The target is a thiol-disulfide oxidoreductase from Alphaproteobacteria, or possibly one domain of it. Its sequence is: MTHEIQVLYNARCPVCRAEIAHYAGYVDAHGLPVIFQDLNAGGLEHWGISADQAARRLHVRQNDRVLSGVDAFAALWAALPRYRWAARIVALPGLRQVASLIYERVLAPRLYARHLAREAKRAAS

The site spans strand residues, including V34 to Q37, a helical surface around A21 to D28, and neighbouring loops. The binder is a nanobody whose three recognition loops, CDR1 to CDR3, face this site. It starts as: QLQLVESGGGLVQAGGSMRLSCAASRNFFNYYIGWHRQAPGKQRELVAKIFNEGTDYADSVKGRFTISRDNTKNTVYLQMNSLKVEDTAVYYCAADNEIHDTEYWGQGTQVTVSS

This is the structural model for those sequences.
């Protein structure tokens, strides 16, 4: 428990769900202490963020710290032996900043906009 | 495959306590683990479930039952206090991986509460 990592993701986002399902299958097959928590299933009290904040980007909780964005991906990849090389690459000076810029300015906002569109459709149902 | 084995059931007097155990054949980090019960002639109902740091209970058992887990032993426990005759049922342990829609069940353990 003390070295387990928790990943907060949006199960209502098809892209996010597909990516997480890939990691979850690997985690389950190898018995790794990585837990994937759906932000839509409640239980956000231990994260200290709102559901809206959780939908804006990936969050990871490890050692009582909450990481987000590229840092959250780096922490997840570092916990998966198959993907540790990706964690090392993204930690390189320059590459971290570029990846963070792309994620924060392009990827995360597009996924969040799709999230908002889906939630508006659910509310109209 | 995940195999679940329940234990700890038996006969207890009303007002008493009992602890059920559910031993898993492997770790269950990404499984919702729950206790269900089925009384004679009734539908199976969820009693308590646990995932990560979160727990949930049926209204009929809140404050009396506590679900917990020990990941080092791959075991989930159900502590049942202040037992009532209406708690008499077969209690089943179930594991559900929501991401892959897989579900496993134990064989059940009988709990009988006498007045």
């Amino acid at each position: 428990m003390t070295h387990e990592i928790q990943v907060l993701y949006n199960a209502r986002c098809p892209v996010c769900r597909a990516e997480i399902a890939h990691y979850a299958g690997y985690v389950d097959a190898h018995g790794l202490p990585v837990i994937f928590q759906d932000l839509n299933a409640g239980g956000l009290e231990h994260w200290g963020i709102s559901a809206d904040q959780a939908a804006r980007r990936l969050h990871v909780r490890q050692n009582d710290r909450v990481l987000s964005g590229v840092d959250a991906f780096a922490a997840l990849w570092a916990a998966l032996p198959r993907y540790r090389w990706a964690a090392r690459i993204v930690a390189l000076p320059g590459l971290r900043q570029v990846a963070s810029l792309i994620y924060e300015r392009v990827l995360a906002p597009r996924l969040y906009a799709r999230h908002l569109a889906r939630e508006a459709k659910r509310a109209a149902s | 495959q995940l195999q679940l084995v329940e234990s700890g059931g038996g006969l207890v007097q009303a007002g008493g306590s009992m602890r059920l155990s559910c031993a898993a054949s492997r770790n269950f980090f990404n499984y919702y683990i729950g206790w269900h019960r089925q009384a004679p002639g009734k539908q199976r109902e969820l009693v308590a479930k646990i995932f990560n740091e979160g727990t949930d209970y049926a209204d009929s058992v809140k404050g009396r039952f506590t679900i917990s887990r020990d990941n080092t032993k791959n075991t989930v426990y159900l502590q049942m206090n202040s037992l009532k005759v209406e708690d008499t049922a077969v209690y089943y342990c179930a594991a559900d991986n929501e991401i892959h829609d897989t579900e496993y069940w134990g064989q059940g353990t009988q709990v009988t509460v006498s007045s």

Numbering runs sequentially along each chain and follows no antibody scheme. Every structure and binding effect described here is computed, and none is measured. Each mutant carries one or more replacements in the binder and is compared with the running best, initially the starting design.

What does E53→S do in CDR2, where the glutamate rests against the target's H46 and forms a salt bridge with its R61?

The mutant is predicted to bind worse, and the starting design stays. The model cannot place it reliably on the target, so there are no new contacts to inspect. Serine is short and uncharged, which probably costs the pairing with the positive arginine.

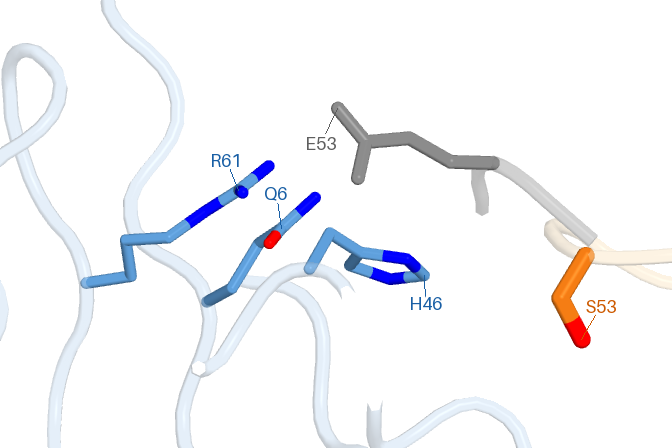
E53→S is shown with the old side chain in gray, the new one in orange, and target residues Q6, H46 and R61 in blue. Each close-up shows one of several predicted models, with close polar atoms joined by dashes; the text goes by what most predictions agree on, which may be fewer bonds.

What about G54→I, at a CDR2 glycine with no lasting contact with the target?

The modelled interface improves, and this mutant becomes the running best. Isoleucine lies against the target's Q37 and G43. Elsewhere, binder N52 loses its hydrogen bond to target Q37, and binder I99 loses contact with target F36. The added packing, where glycine offers no side chain, seems to outweigh these losses.

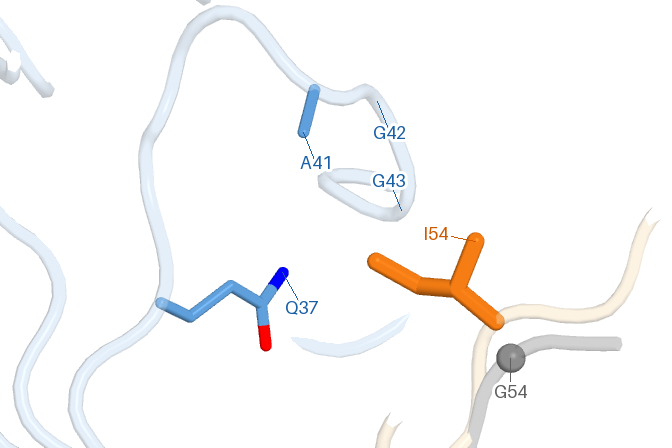
G54→I is shown with target residues Q37, A41, G42 and G43.

How does N27→S + N30→D + Y32→F fare in CDR1?

Binder N27 and Y32 only graze the target's G31 and A41, respectively, while N30 hydrogen-bonds to the target backbone at V34 and F36. The mutant comes out far behind in the prediction, with no dependable placement. Aspartate lacks asparagine's hydrogen-bond donor and brings a negative charge near target D28. Either could hurt, although the three replacements cannot be separated.

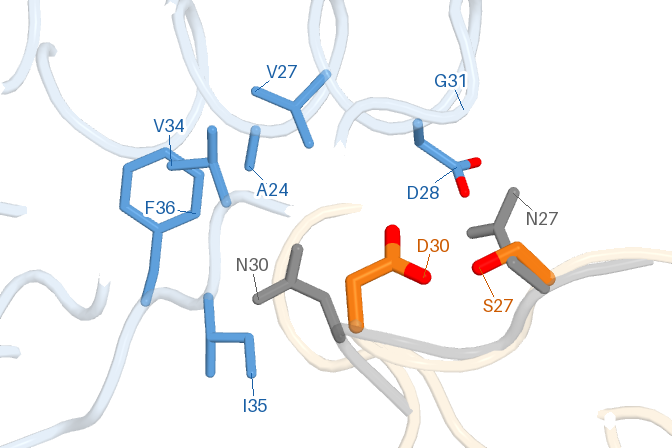
N30→D and N27→S are laid onto the earlier design's pose, with target residues A24, V27, D28, G31 and V34 to F36.

And N30→M alone, at the asparagine that bonds to the backbone of target V34 and F36?

It underperforms in silico. Methionine lies against the target's A24 and D28, and the backbone bonds disappear. Binder N27 gains packing and a hydrogen bond at target G31, binder I99 regains target F36, and binder F29 leaves target L32. The new contacts apparently do not repay the loss of an amide matched to the strand's backbone.

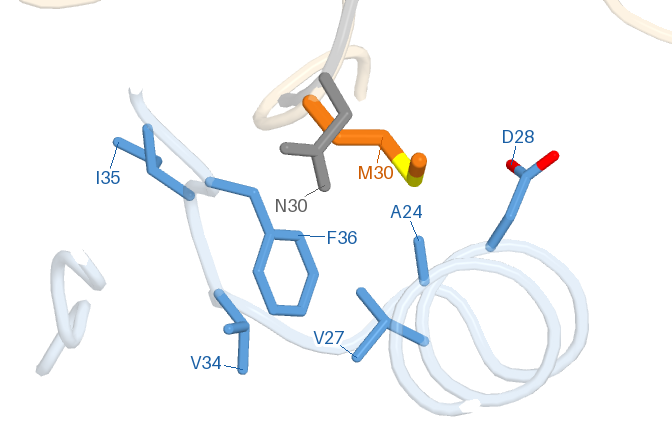
N30→M is shown with target residues A24, V27, D28 and V34 to F36.

What follows from F29→Y + E98→K?

In CDR1, F29 sits against the target's L32, P33 and I35, while E98 in CDR3 has no steady partner. The mutant is superior by the score, and both replacements enter the running best. Tyrosine keeps target L32 and P33 and touches E4 in place of I35; lysine finds no steady contact. The hydroxyl may suit the polar rim of this hydrophobic patch, but the charge reversal could also contribute.

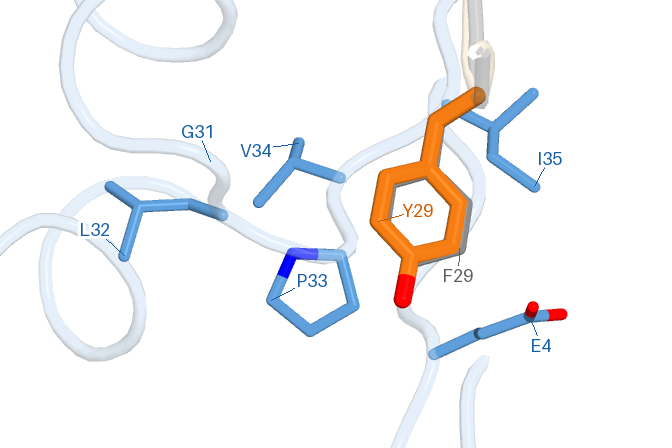
F29→Y is shown with target residues E4 and G31 to I35.

How does the design respond to N27→D + Y29→F + E53→G?

Binder N27 touches target G31, and binder Y29 touches target E4, L32 and P33. Binder E53 packs and hydrogen-bonds with target H46 while pairing with target R61. The modelled interface deteriorates sharply, and the nanobody shifts. Aspartate only brushes G31, phenylalanine lacks the E4 contact, and glycine holds neither of the glutamate's partners. Losing several polar contacts together is a plausible cause.

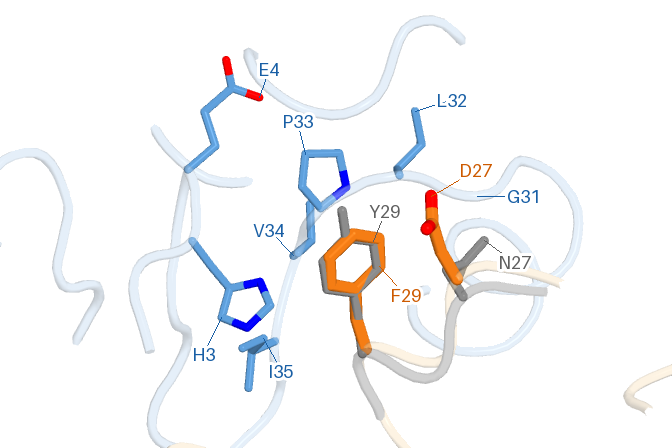
Y29→F and N27→D are shown with target residues H3, E4 and G31 to I35.

What happens with Y29→F + K98→R, where the tyrosine touches target E4, L32 and P33 and the lysine has no steady contact?

The mutant is inferior by the score. Phenylalanine trades target E4 for I35, and arginine remains without a partner. Since binder position 98 stays positive, the missing hydroxyl is the likelier explanation, though it is not tested alone.

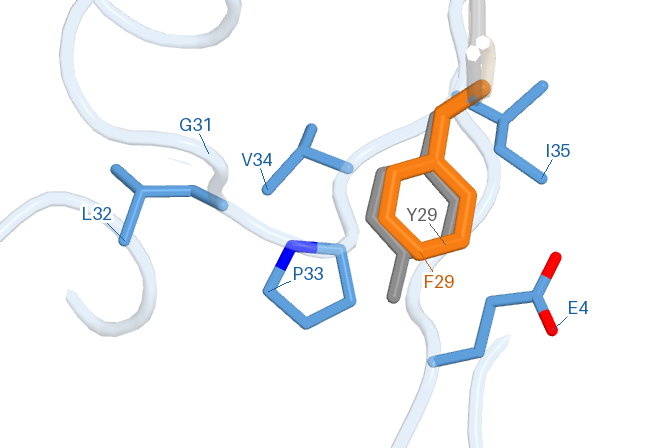
Y29→F is drawn beside target residues E4 and G31 to I35.

Does Y32→T matter, at a CDR1 tyrosine that skims the target's A41?

The prediction is essentially unchanged, and the running best keeps its tyrosine. Threonine makes no lasting contact, which suggests that the ring's light touch contributes little.

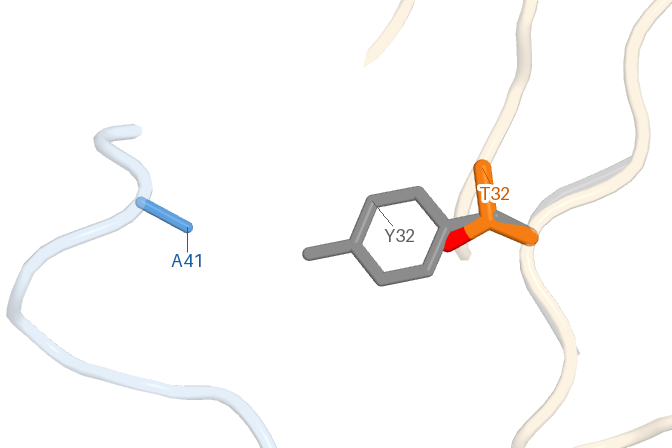
Y32→T is shown with target residue A41.

What is the effect of F51→I, where the CDR2 ring lies against the target's I35 and Q37?

This mutant is predicted to bind far worse, and its position on the target is uncertain. Isoleucine is also hydrophobic, but it is smaller and branches close to the backbone. The strand surface probably calls for a broad, flat ring.

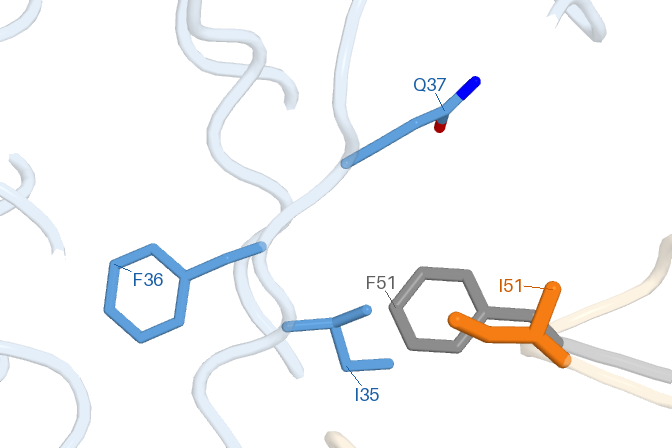
F51→I is shown with target residues I35, F36 and Q37.

Where does Y29→W + N30→L lead?

The tyrosine covers target E4, L32 and P33, and the asparagine bonds to the backbone of target V34 and F36. The mutant comes out behind in the prediction. Tryptophan touches target E4, P33 and I35, leucine touches target V27, D28 and F36, and binder Y31 gains a hydrogen bond to target D28. Like methionine, leucine cannot make the amide's backbone bonds, a likely cost, although tryptophan may share the blame.

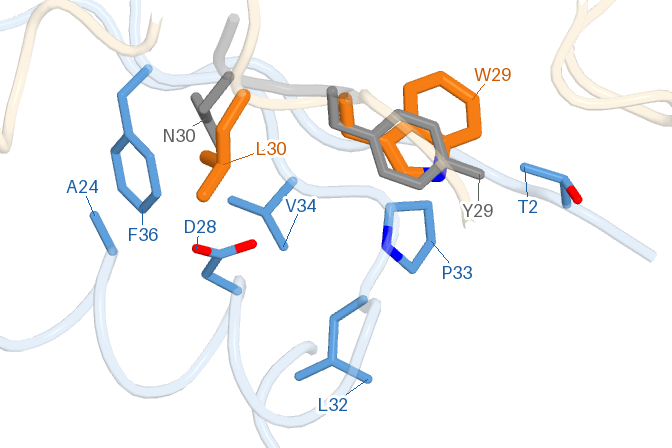
Y29→W + N30→L is shown with target residues T2, A24, D28, L32, P33, V34 and F36.

What comes of Y29→F + E53→Q?

Binder Y29 meets target E4, L32 and P33, while binder E53 engages target H46 and R61. The mutant underperforms in silico. Phenylalanine again exchanges E4 for I35 on the target. Glutamine preserves the packing and hydrogen bond with H46 but loses the salt bridge to R61. This hints that the charge itself matters, though the absent hydroxyl could also account for the drop.

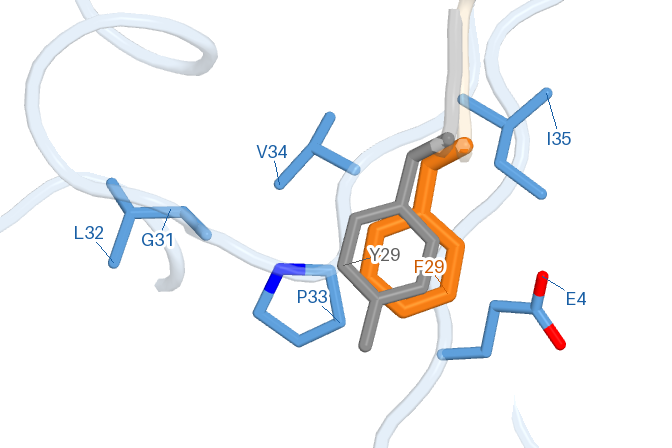
Y29→F appears with target residues E4 and G31 to I35.

How does N27→Y + F51→L + E53→T compare?

On the target, the asparagine touches G31, the phenylalanine covers I35 and Q37, and the glutamate holds H46 and R61. The mutant is far inferior by the score and yields no trustworthy binding arrangement. Removing both the ring and the charge from CDR2 probably explains much of this; the new tyrosine's effect is unknown.

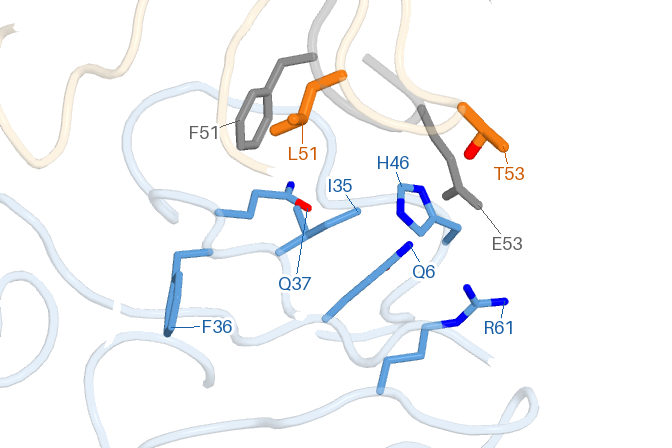
F51→L and E53→T are shown with target residues Q6, I35 to Q37, H46 and R61.

What about Y31→N + I99→A, where Y31 in CDR1 grazes target D28 and I99 in CDR3 rests on target A21 and A24?

The mutant comes out far behind in the prediction, and the model cannot settle where it sits. The target's small alanines leave room on the helix for a bulky hydrophobic partner, so shortening the isoleucine may leave a gap. Loss of the tyrosine may matter too.

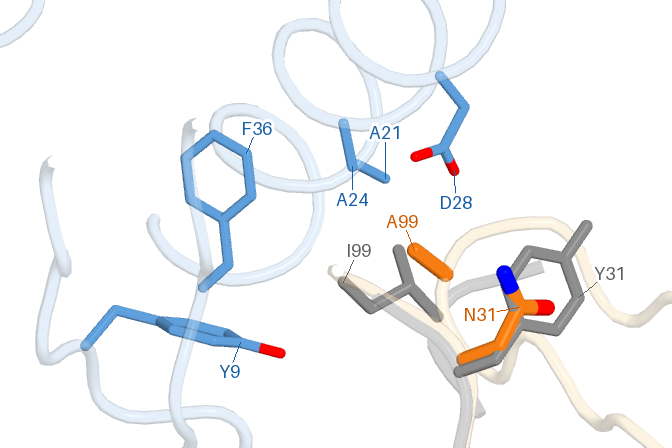
I99→A and Y31→N are shown with target residues Y9, A21, A24, D28 and F36.

What does F28→I + D96→E + H100→F change?

Binder F28 in CDR1 and D96 in CDR3 have no steady target contacts. H100, also in CDR3, hydrogen-bonds to the backbone of target A21 and touches target A24. The mutant outperforms the running best in silico, and all three replacements are carried forward. The new phenylalanine lies on target A24 and G25, while the other two positions still lack partners. A nonpolar ring plausibly suits this flat stretch of helix, but the other replacements might help by shaping the loops.

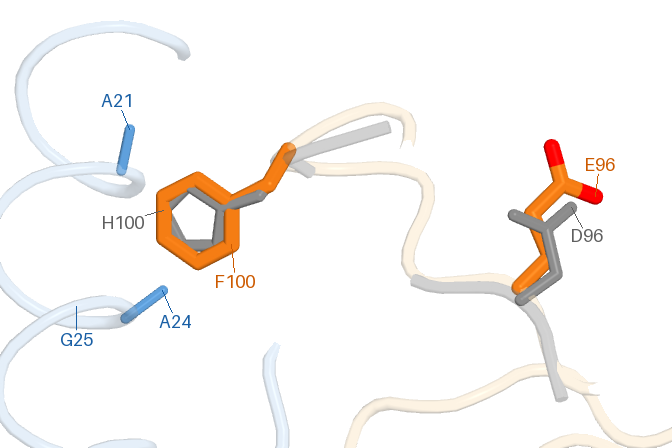
H100→F and D96→E are shown with target residues A21, A24 and G25.

How does F51→L fare alone, with the ring now touching target I35, F36 and Q37?

The modelled interface deteriorates greatly. Leucine makes only glancing contact with I35 and F36 and no longer reaches Q37. Together with the isoleucine result, this suggests that hydrophobicity is insufficient here without the ring's size and shape.

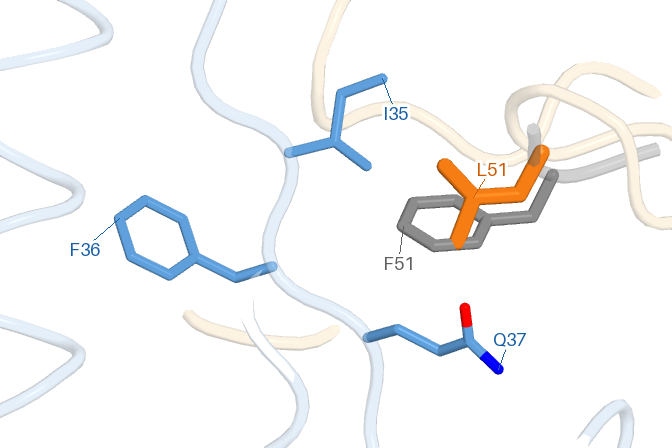
F51→L is shown with target residues I35, F36 and Q37.

What does D101→N do, at a CDR3 aspartate in faint contact with the target's R17?

The mutant comes out about level, and the running best stays as it is. Asparagine has no steady partner. Any attraction between the aspartate and the arginine appears too marginal to matter much.

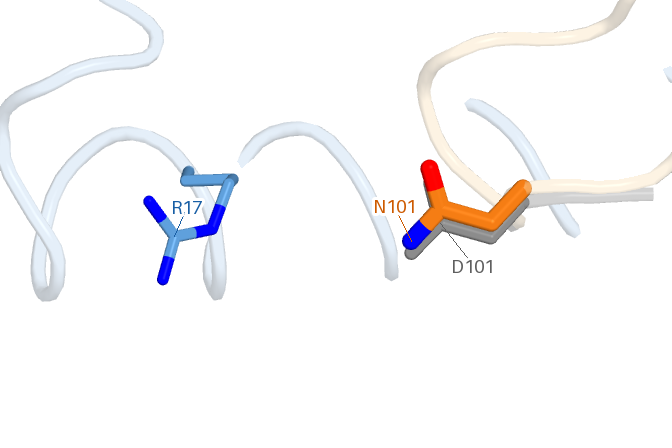
D101→N is shown with target residue R17.

What results from Y29→N + N30→H + F51→N?

On the target, the tyrosine covers E4, L32, P33 and I35, the asparagine bonds to the backbone of V34 and F36, and the phenylalanine spans I35 to Q37. The mutant is predicted to bind far worse and cannot be placed with confidence. Two rings give way to small polar groups and the hydrogen-bonding geometry changes, probably undoing much of the hold on the strand.

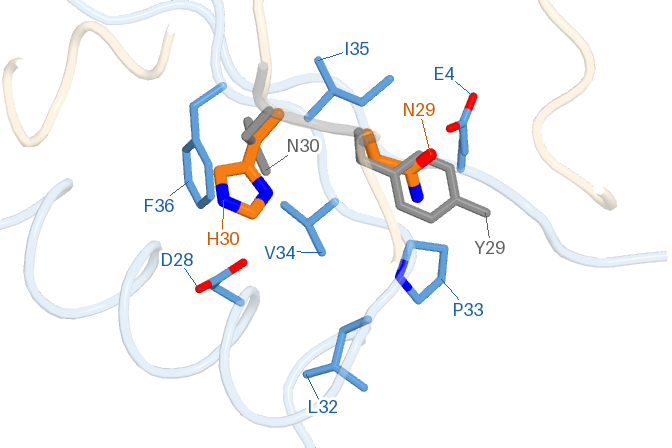
N30→H and Y29→N are shown with target residues E4, D28 and L32 to F36.

The overall best design carries F28→I + F29→Y + G54→I + D96→E + E98→K + H100→F. It is predicted to bind far better than the start, with moderate confidence in its modelled interface. Its sequence is: QLQLVESGGGLVQAGGSMRLSCAASRNIYNYYIGWHRQAPGKQRELVAKIFNEITDYADSVKGRFTISRDNTKNTVYLQMNSLKVEDTAVYYCAAENKIFDTEYWGQGTQVTVSS

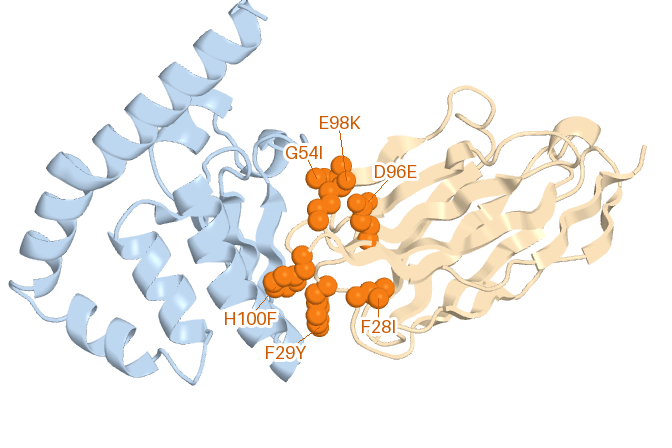
The whole final complex is shown with the target in pale blue, the binder in pale orange, and side chains that differ from the start as orange spheres.

What, then, does this target want from a binder?

The predictions favor a close fit along the target strand from V34 to Q37. That means asparagine at binder position 30 to bond with the backbone, phenylalanine at 51 to cover the strand, and isoleucine rather than glycine at 54 to reach target Q37 and G43. Glutamate at 53 complements the target's H46 and R61. Each of these preferences has support from a single replacement.

Less certainly, because the evidence comes from combinations, they favor tyrosine at binder position 29 near target E4 and P33, lysine at 98, and bulky hydrophobic residues at 99 and 100 against the helix. The final model also links binder R26 to target D28, binder N52 to target Q6, the binder's framework N71 to target E4, and the backbone of binder K98 to target R17, though these bonds are not tested individually.

The predictions argue against aliphatic substitutes at binder position 51, trading the backbone bonds at 30 for hydrophobic contact, and removing the charge at 53. The lightly engaged positions 32 and 101 tolerate the replacements tried, with no predicted gain.